The target is a BetI-type transcriptional repressor C-terminal domain-containing protein from Pseudomonadota.

Target sequence: MLELLRRHMDAEAMQLTTLMGDNAQLPEQMLARLEAWASTLNHDADWCMLSIELQLHARRSPSFATEYQKVWDRHQSEIGGVIDLLFEKLGRSTPAEPHELAAAFMALSHGLALQKTADRQELTGRLIMVFLRGLIASST

Starting nanobody, numbered sequentially along the chain: QVQLQESGGGLVQAGGSLRLSCAVSGISVKSLITYWYRQAPGKQRELVAIIFKNGFPLYADSAKGRFTISRDNTKNTVYLQMDNLKPEDTAVYYCNAAKKKEDYWGQGTQVTVSS

Here is the predicted structure of the unmutated complex.
């Protein structure tokens, strides 16, 4: 299960990287594509719930906690890289360290997945985009 | 002026290895997000690997387990180590980098893998 989670996380980061790689698109078009991508959250919500279940297991098993932390830290590095790429494509500087922003967005997505009802998967992606657009508006 | 210069391509037998280099001038490679793309004749250019500013690499499925992207800040160079090469890897390989909306491209280096 942990290796499957790691592979999913890598694929997610690559999808985002590929989506942002079109240099001919306008910033609004790129953000609309990100929002459309985020609206397909059914599979992401399931993976977030798996991640949470494994994290809870890690609290009961120190040897597993070490392995889980490697997967988490890897994903945080991936998302930090993606955030850097996004802001480079926008021609803006991140208003906080990309690694810290990655932790915040990972916490947000996991928290929303845990709290939402089964019939409102698309709200998670929309709220993430609201926060991202706010972050962009505060950047220089 | 920022410039990217690829090298290390050539002809290699299937199962062999090559190491591509992308020498960067005019800017520190640490400040760049650097990609390797490839384009086979008659095909669309595809992403092979990326190395982010934080040094973390990602790979396309076709490259995973066989290719390694790396960065040497002392030599201001990005590498693509390609192992267990297949005829399907035959393409022109391009180094590409992004900084503040700017895109920089190298001229490409030919990799040919014979069966």
């Amino acid at each position: 299960m942990l290796e499957l989670l790691r592979r999913h996380m890598d694929a997610e980061a690559m999808q985002l990287t590929t989506l942002m790689g079109d240099n001919a698109q306008l910033p609004e078009q790129m953000l609309a594509r990100l929002e459309a991508w985020a609206s397909t959250l059914n599979h992401d919500a399931d993976w977030c719930m798996l991640s949470i279940e494994l994290q809870l297991h890690a609290r009961r098993s120190p040897s597993f906690a070490t392995e889980y932390q490697k997967v988490w830290d890897r994903h945080q590095s991936e998302i930090g890289g993606v955030i850097d790429l996004l802001f480079e494509k926008l021609g803006r500087s991140t208003p906080a360290e990309p690694h810290e922003l990655a932790a915040a967005f990972m916490a947000l997505s996991h928290g929303l997945a845990l709290q939402k009802t089964a019939d409102r998967q698309e709200l998670t992606g929309r709220l993430i985009m609201v926060f991202l657009r706010g972050l962009i508006a505060s950047s220089t | 002026q920022v410039q990217l210069q690829e090298s290390g391509g050539g002809l290699v037998q299937a199962g062999g290895s090559l190491r591509l280099s992308c020498a960067v001038s005019g800017i520190s490679v640490k400040s760049l997000i650097t990609y390797w793309y490839r384009q086979a004749p008659g095909k669309q250019r595809e992403l092979v690997a990326i190395i982010f500013k934080n040094g973390f690499p990602l790979y396309a499925d076709s490259a995973k387990g066989r290719f390694t992207i790396s960065r040497d800040n002392t030599k201001n160079t990005v590498y693509l180590q390609m192992d267990n090469l297949k005829p399907e890897d035959t393409a022109v390989y391009y180094c590409n980098a992004a900084k503040k909306k700017e895109d920089y491209w190298g001229q490409g280096t030919q990799v040919t893998v014979s069966s």

All structures and binding changes here are computed rather than measured, and reflect how a structure prediction model judges each variant's interface.

The first variant combines Tyr35Arg in the binder's CDR1 with Phe52Met in CDR2. Tyr35 only grazes target Thr17, Leu85 and Lys89, while Phe52 lies against target Gly81 and Val82. The pair is predicted to impair binding severely, and the starting design remains the running best. The binder cannot be placed reliably, so there are no new contacts to interpret, and either substitution could be responsible.

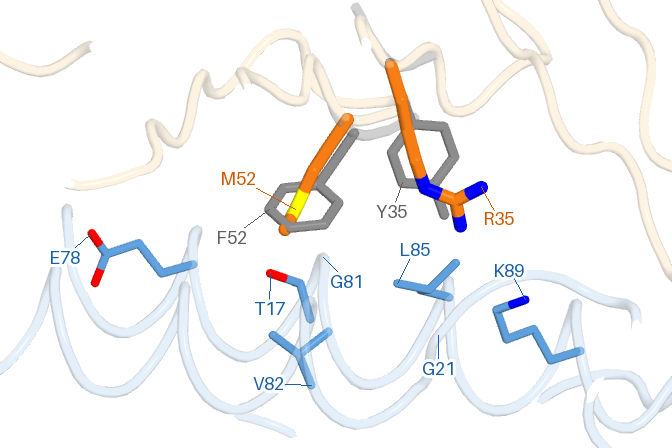
Phe52Met and Tyr35Arg near target Thr17, Gly81, Val82 and Leu85, with old side chains gray, new ones orange and target residues blue. These views use one predicted model apiece and draw its polar contacts as dashes; the text counts only contacts that most of the models share.

Lys53Ser and Lys100Gln replace two binder lysines. Lys53, in CDR2, forms salt bridges with target Asp84 and Glu88, and Lys100, in CDR3, hydrogen-bonds to that glutamate through its backbone. Compared with the running best, this variant shows a large loss of predicted affinity and is dropped. No dependable complex emerges. Losing the salt bridges is the likeliest cause, although the two substitutions are not separated.

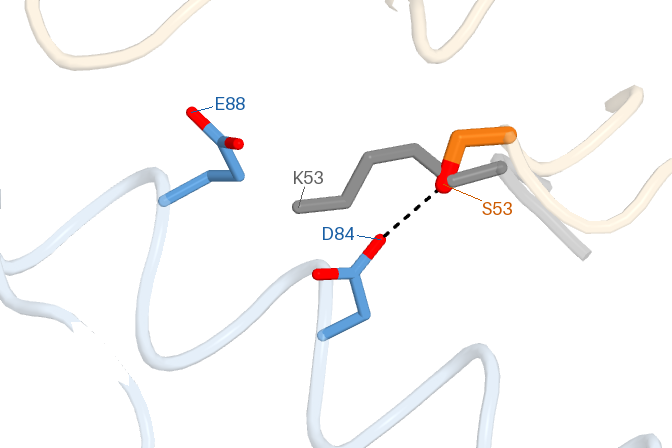
Lys53Ser beside target Asp84 and Glu88.

Ala98Phe and Lys99Arg change neighboring CDR3 residues, each of which only brushes target Glu88. Their computed effect on binding is favorable, and both pass into the running best. Phe98 now rests against target Asn23, Glu88 and Lys89, whereas Arg99 stays peripheral. Binder Asp103 loses its salt bridge to target Lys89, and binder Ile33 its contact with target Asp84. The surface buried by the new ring plausibly outweighs those losses, though the arginine may contribute too.

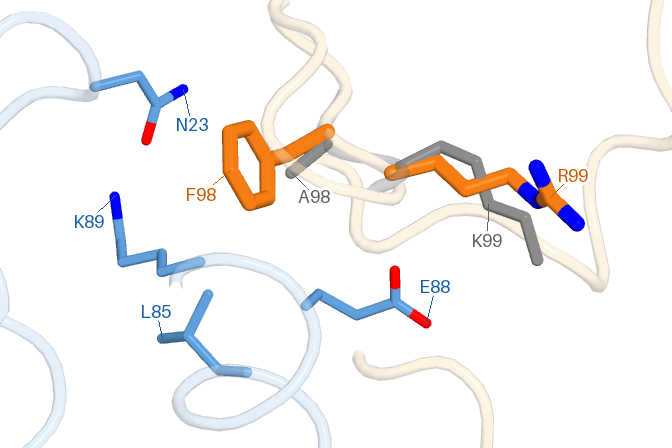
Ala98Phe and Lys99Arg with target Asn23, Leu85, Glu88 and Lys89.

Phe52Ile and Phe98Leu exchange two binder rings for branched aliphatic side chains. Phe52 currently covers target Gly81, Val82 and Leu85, and Phe98 meets target Asn23, Glu88 and Lys89. Against this target, the pair makes for a much worse binder in the prediction, so both phenylalanines stay. Without a trustworthy pose I can only infer that hydrophobicity alone is insufficient at one or both sites.

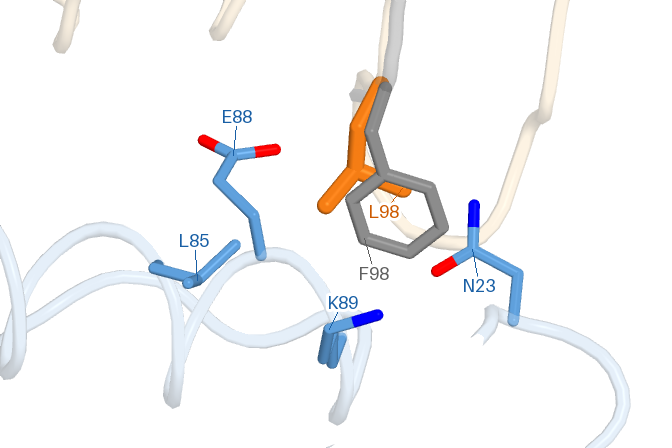
Phe98Leu with target Asn23, Leu85, Glu88 and Lys89.

Tyr35Leu alters the CDR1 tyrosine that skims target Leu85 and Lys89. Think of it as roughly neutral for predicted binding; the running best keeps its tyrosine. The leucine finds no stable partner on the target, and binder Phe52 slips off target Leu85. Neither the ring nor the hydroxyl at position 35 appears to add much.

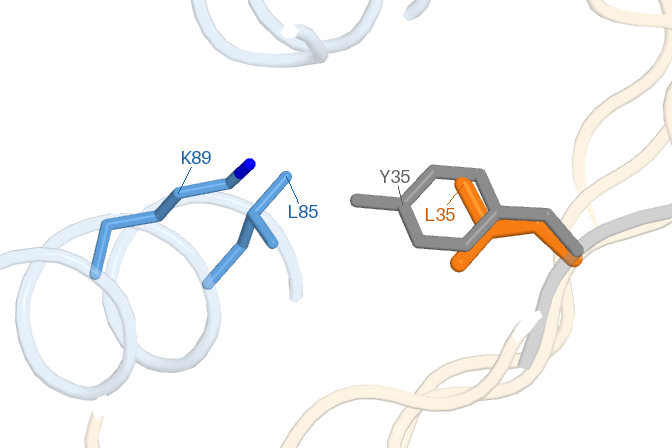
Tyr35Leu near target Leu85 and Lys89.

Phe98Tyr and Asp103Pro come together in CDR3. Phe98 contacts target Asn23, Glu88 and Lys89, while Asp103 leans on that same asparagine and hydrogen-bonds to it. As modelled, the pair probably makes little difference to binding, and it is not kept. Tyr98 still lies against target Asn23 and Lys89 and adds a hydrogen bond to the Asn23 backbone. Pro103 touches the asparagine without bonding to it, so one polar contact may simply be replacing another.

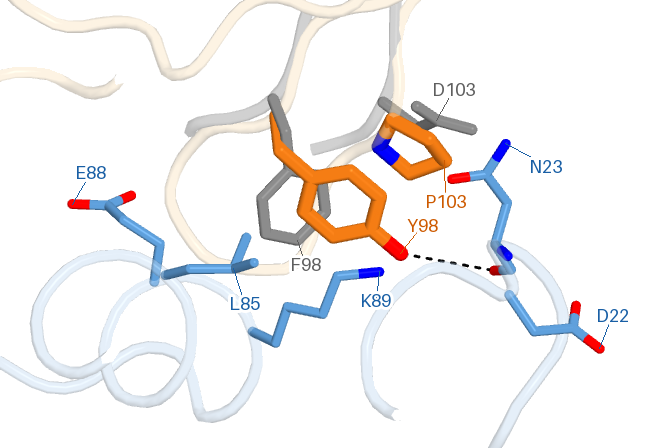
Phe98Tyr and Asp103Pro with target Asp22, Asn23, Glu88 and Lys89.

Lys100Ser shortens the CDR3 residue whose backbone bonds to target Glu88. Relative to the running best, the variant shows essentially no change in computed affinity, and the lysine stays. Serine makes the same hydrogen bond. Because that interaction belongs to the main chain, the length and charge of the lysine seem dispensable.

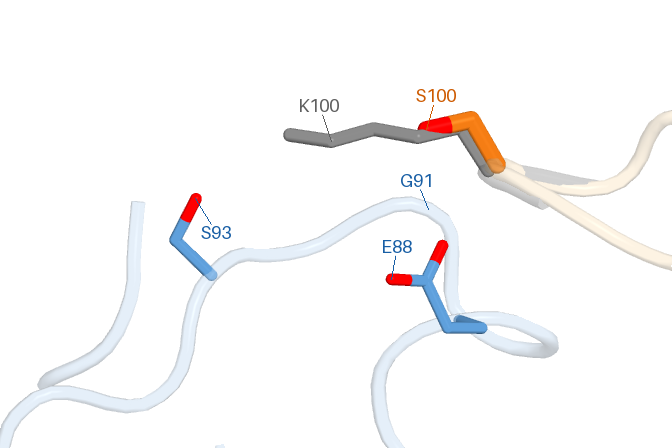
Lys100Ser near target Glu88, Gly91 and Ser93.

The next variant pairs Tyr35Met with Phe52Asn. Binder Tyr35 has only glancing contact with target Leu85 and Lys89, whereas Phe52 sits on target Gly81, Val82 and Leu85. The predicted effect on binding is strongly detrimental, and the variant is discarded. Met35 has no persistent contact, and Asn52 reaches only the glycine. Other CDR2 contacts go too: Lys53 packing against target Asp84, the Asn54 hydrogen bond to target Ser77, and Leu58 against target Met14. Glycine leaves an exposed stretch of helix that a small polar residue would cover poorly. Since position 35 tolerates leucine, I suspect mainly Phe52Asn, though it is not tested alone.

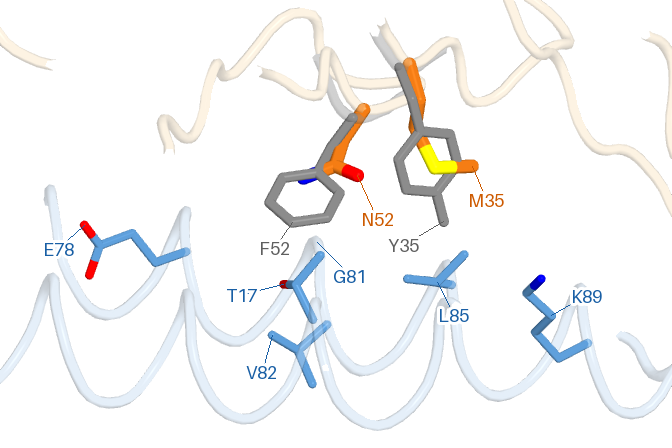
Phe52Asn and Tyr35Met with target Gly81, Val82, Leu85 and Lys89.

Asn54Arg replaces the CDR2 asparagine that hydrogen-bonds to the backbone of target Ser77. It makes for a worse binder by prediction and is not carried forward. The arginine gives up that bond for marginal contact with target Glu97 and His99, and binder Phe52 loses target Val82 and Leu85. The short amide probably helps hold CDR2 against the helix in a way the long side chain cannot.

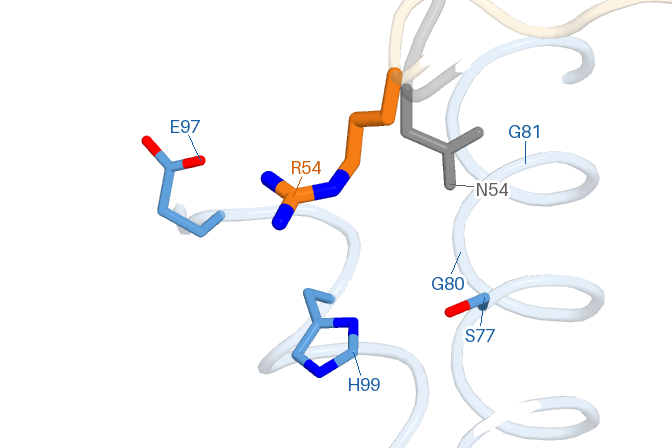
Asn54Arg with target Ser77, Gly80, Gly81, Glu97 and His99.

Phe56Val and Phe98His change one ring each in CDR2 and CDR3. Phe56 spans target Arg74, Ser77 and Glu78, and Phe98 lies against target Asn23, Glu88 and Lys89. Think of the pair as about neutral for modelled binding, leaving the running best as it is. Val56 retains target Ser77 and Glu78, while His98 retains target Glu88 and Lys89 and hydrogen-bonds to Asn23. Unless the effects cancel, position 56 can do without a ring and position 98 accepts a polar one.

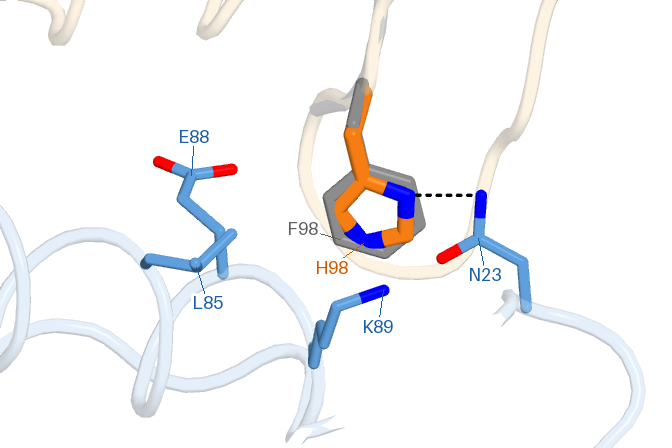
Phe98His with target Asn23, Leu85, Glu88 and Lys89.

Asp103Ser takes the charge off the CDR3 residue that touches and hydrogen-bonds to target Asn23. The prediction is that it probably leaves binding much the same, and the aspartate is retained. Serine reproduces both interactions, which suggests that the negative charge is doing little here.

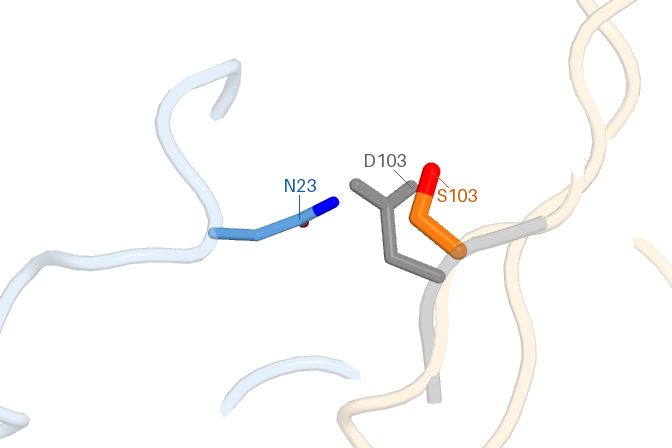
Asp103Ser beside target Asn23.

Lys53Arg changes the CDR2 side chain that lies against target Asp84 and Glu88 and pairs with both charges. In comparison with the running best, the binder carrying it gains predicted affinity, and the substitution is adopted. Arg53 keeps both salt bridges, though it packs only against the aspartate. Binder Ile33 shifts from target Glu88 to Asp84, and binder Lys101 loses its backbone bond to target Glu88 and its contact with Leu90. These contacts do not obviously explain the gain; perhaps the broad guanidinium group spans two carboxylates with better geometry.

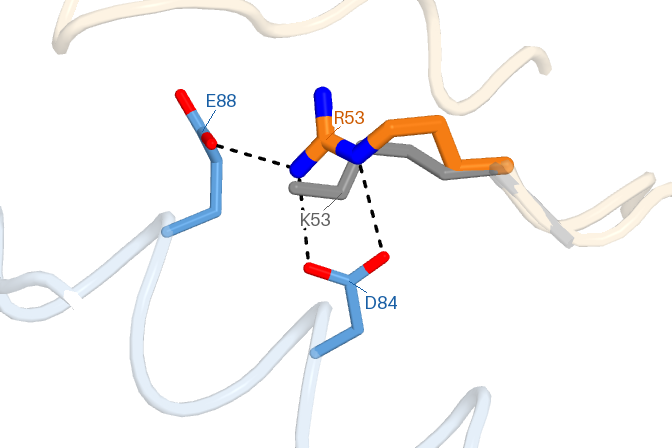
Lys53Arg beside target Asp84 and Glu88.

Phe52Leu replaces the CDR2 ring over target Gly81, Val82 and Leu85. Against the target, it is expected to make for an essentially unchanged binder, so phenylalanine stays. Leu52 holds on to target Gly81 and Leu85 but not Val82. Aromaticity is apparently unnecessary here. The earlier results with methionine and isoleucine could therefore reflect either their shapes or the substitutions that accompany them.

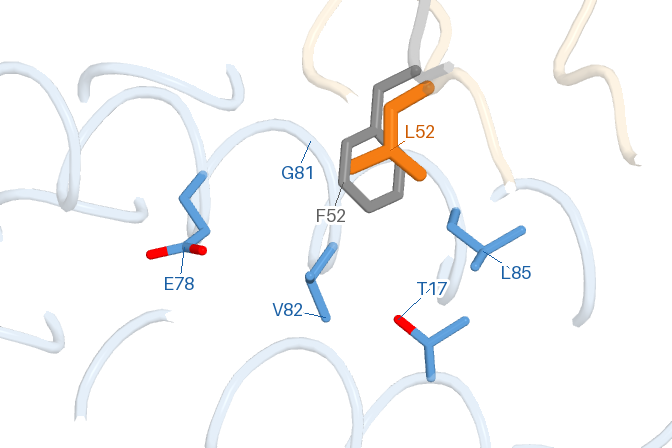
Phe52Leu with target Gly81, Val82 and Leu85.

Tyr35His arrives together with Arg53Phe. Binder Tyr35 is at the fringe of target Leu85 and Lys89, and Arg53 bridges target Asp84 and Glu88. The computed effect on binding is heavily detrimental, and neither is kept. His35 remains marginal, while Phe53 lies against both acidic residues with no charge to offer them. Binder Phe52 also loses target Val82 and Leu85, although binder Lys101 recovers its earlier contacts. Covering carboxylates without pairing them is a plausible cost, consistent with the Lys53Ser variant, but both cases involve a second substitution.

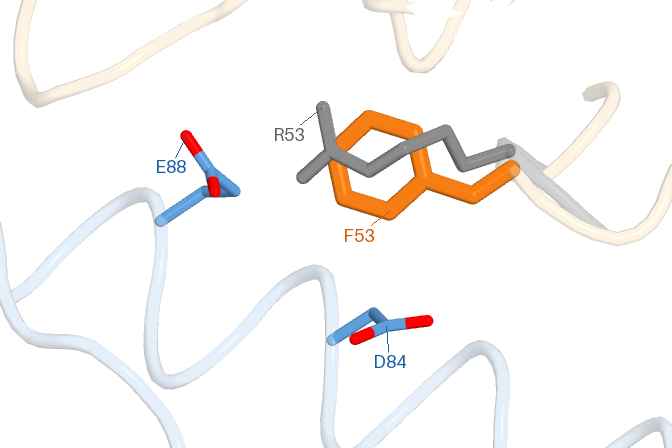
Arg53Phe beside target Asp84 and Glu88.

Phe98Arg puts a charge in place of the CDR3 ring that meets target Asn23, Glu88 and Lys89. Think of it as a downgrade to predicted binding, with Phe98 staying in the running best. The arginine touches and hydrogen-bonds to target Asn23 but gives up the other packing and brings its positive charge close to target Lys89. Repulsion and the loss of the ring's flat face probably both matter.

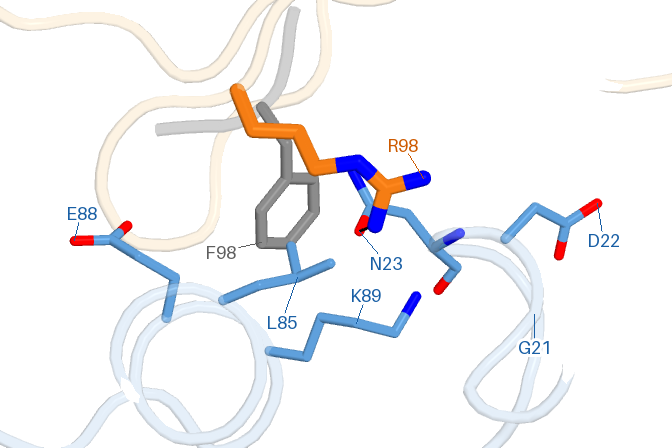
Phe98Arg with target Asn23, Leu85, Glu88 and Lys89.

Phe56Thr and Pro57Gly alter adjacent CDR2 residues. Phe56 rests on target Arg74, Ser77 and Glu78, whereas Pro57 has no consistent contact with the target. By prediction, the pair probably improves binding, and both join the running best. Thr56 touches only target Glu78, but the Gly57 backbone now hydrogen-bonds to target Arg74. Binder Arg53 packs less closely against target Asp84 while keeping its salt bridges. Replacing a rigid proline with glycine may let the main chain turn toward the target arginine, although the smaller neighbor could be just as important.

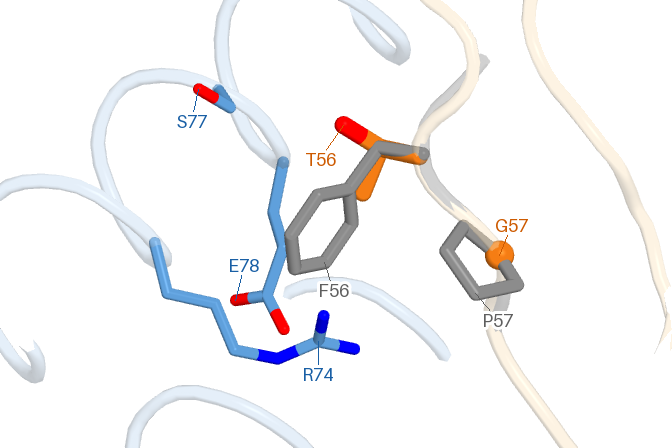
Phe56Thr and Pro57Gly with target Arg74, Ser77 and Glu78.

Asn54Tyr and Asp103Asn change two of the binder's hydrogen-bonding residues: Asn54 bonds to the backbone of target Ser77, and Asp103 bonds to and rests on target Asn23. Compared with the running best, this variant loses modelled affinity and is set aside. Tyr54 makes no lasting contact, while Asn103 preserves the hydrogen bond but not the packing. Position 54 is the likelier cause, since arginine there is also unfavorable and position 103 tolerates other uncharged residues.

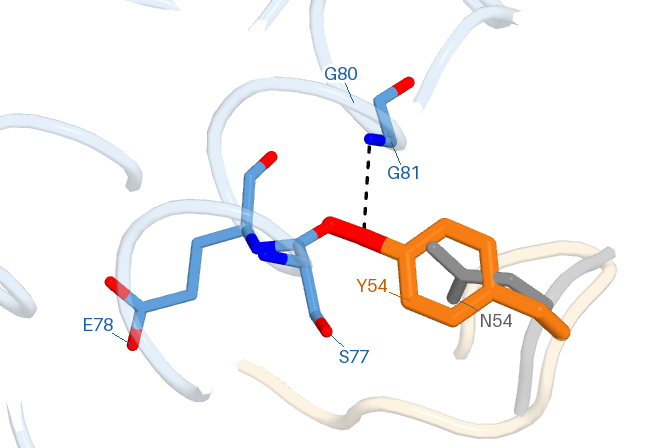
Asn54Tyr with target Ser77, Glu78, Gly80 and Gly81.

The best design overall carries Lys53Arg, Phe56Thr, Pro57Gly, Ala98Phe and Lys99Arg. It is predicted to bind far better than the starting nanobody, and its interface is modelled with confidence.

Final sequence: QVQLQESGGGLVQAGGSLRLSCAVSGISVKSLITYWYRQAPGKQRELVAIIFRNGTGLYADSAKGRFTISRDNTKNTVYLQMDNLKPEDTAVYYCNAFRKKEDYWGQGTQVTVSS

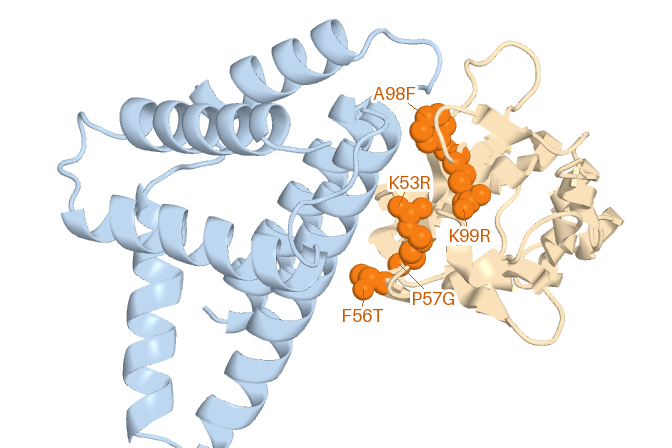
The whole final complex, with the target pale blue, the binder pale orange and side chains that differ from the start as orange spheres.

The predictions favor a binder that lays CDR2 along the target helix from Arg74 to Lys89. Binder position 52 does best with a hydrophobic side chain, phenylalanine or leucine, over target Gly81 and Leu85. Position 53 favors a positive charge for target Asp84 and Glu88, with arginine ahead of lysine, and position 54 favors the asparagine that reaches the backbone of target Ser77. Threonine and glycine at 56 and 57 are favored as a pair, with a backbone bond to target Arg74. Binder Leu47, Ile50 and Leu58 cover the target's Ala13, Met14 and Thr17 patch, and binder Ile33 meets target Asp84 and Leu85, but their preferences are untested.

In CDR3, the predictions favor a ring at position 98 against target Asn23 and Lys89: phenylalanine is the one retained, and tyrosine and histidine look comparable in paired substitutions. Binder positions 35, 100 and 103 allow some latitude. The substitutions to avoid, on this computed evidence, are a bulky replacement for Asn54 and an arginine at 98 beside the target lysine. Less certainly, because they appear only in pairs, the same goes for a small polar residue at 52 and an uncharged one at 53.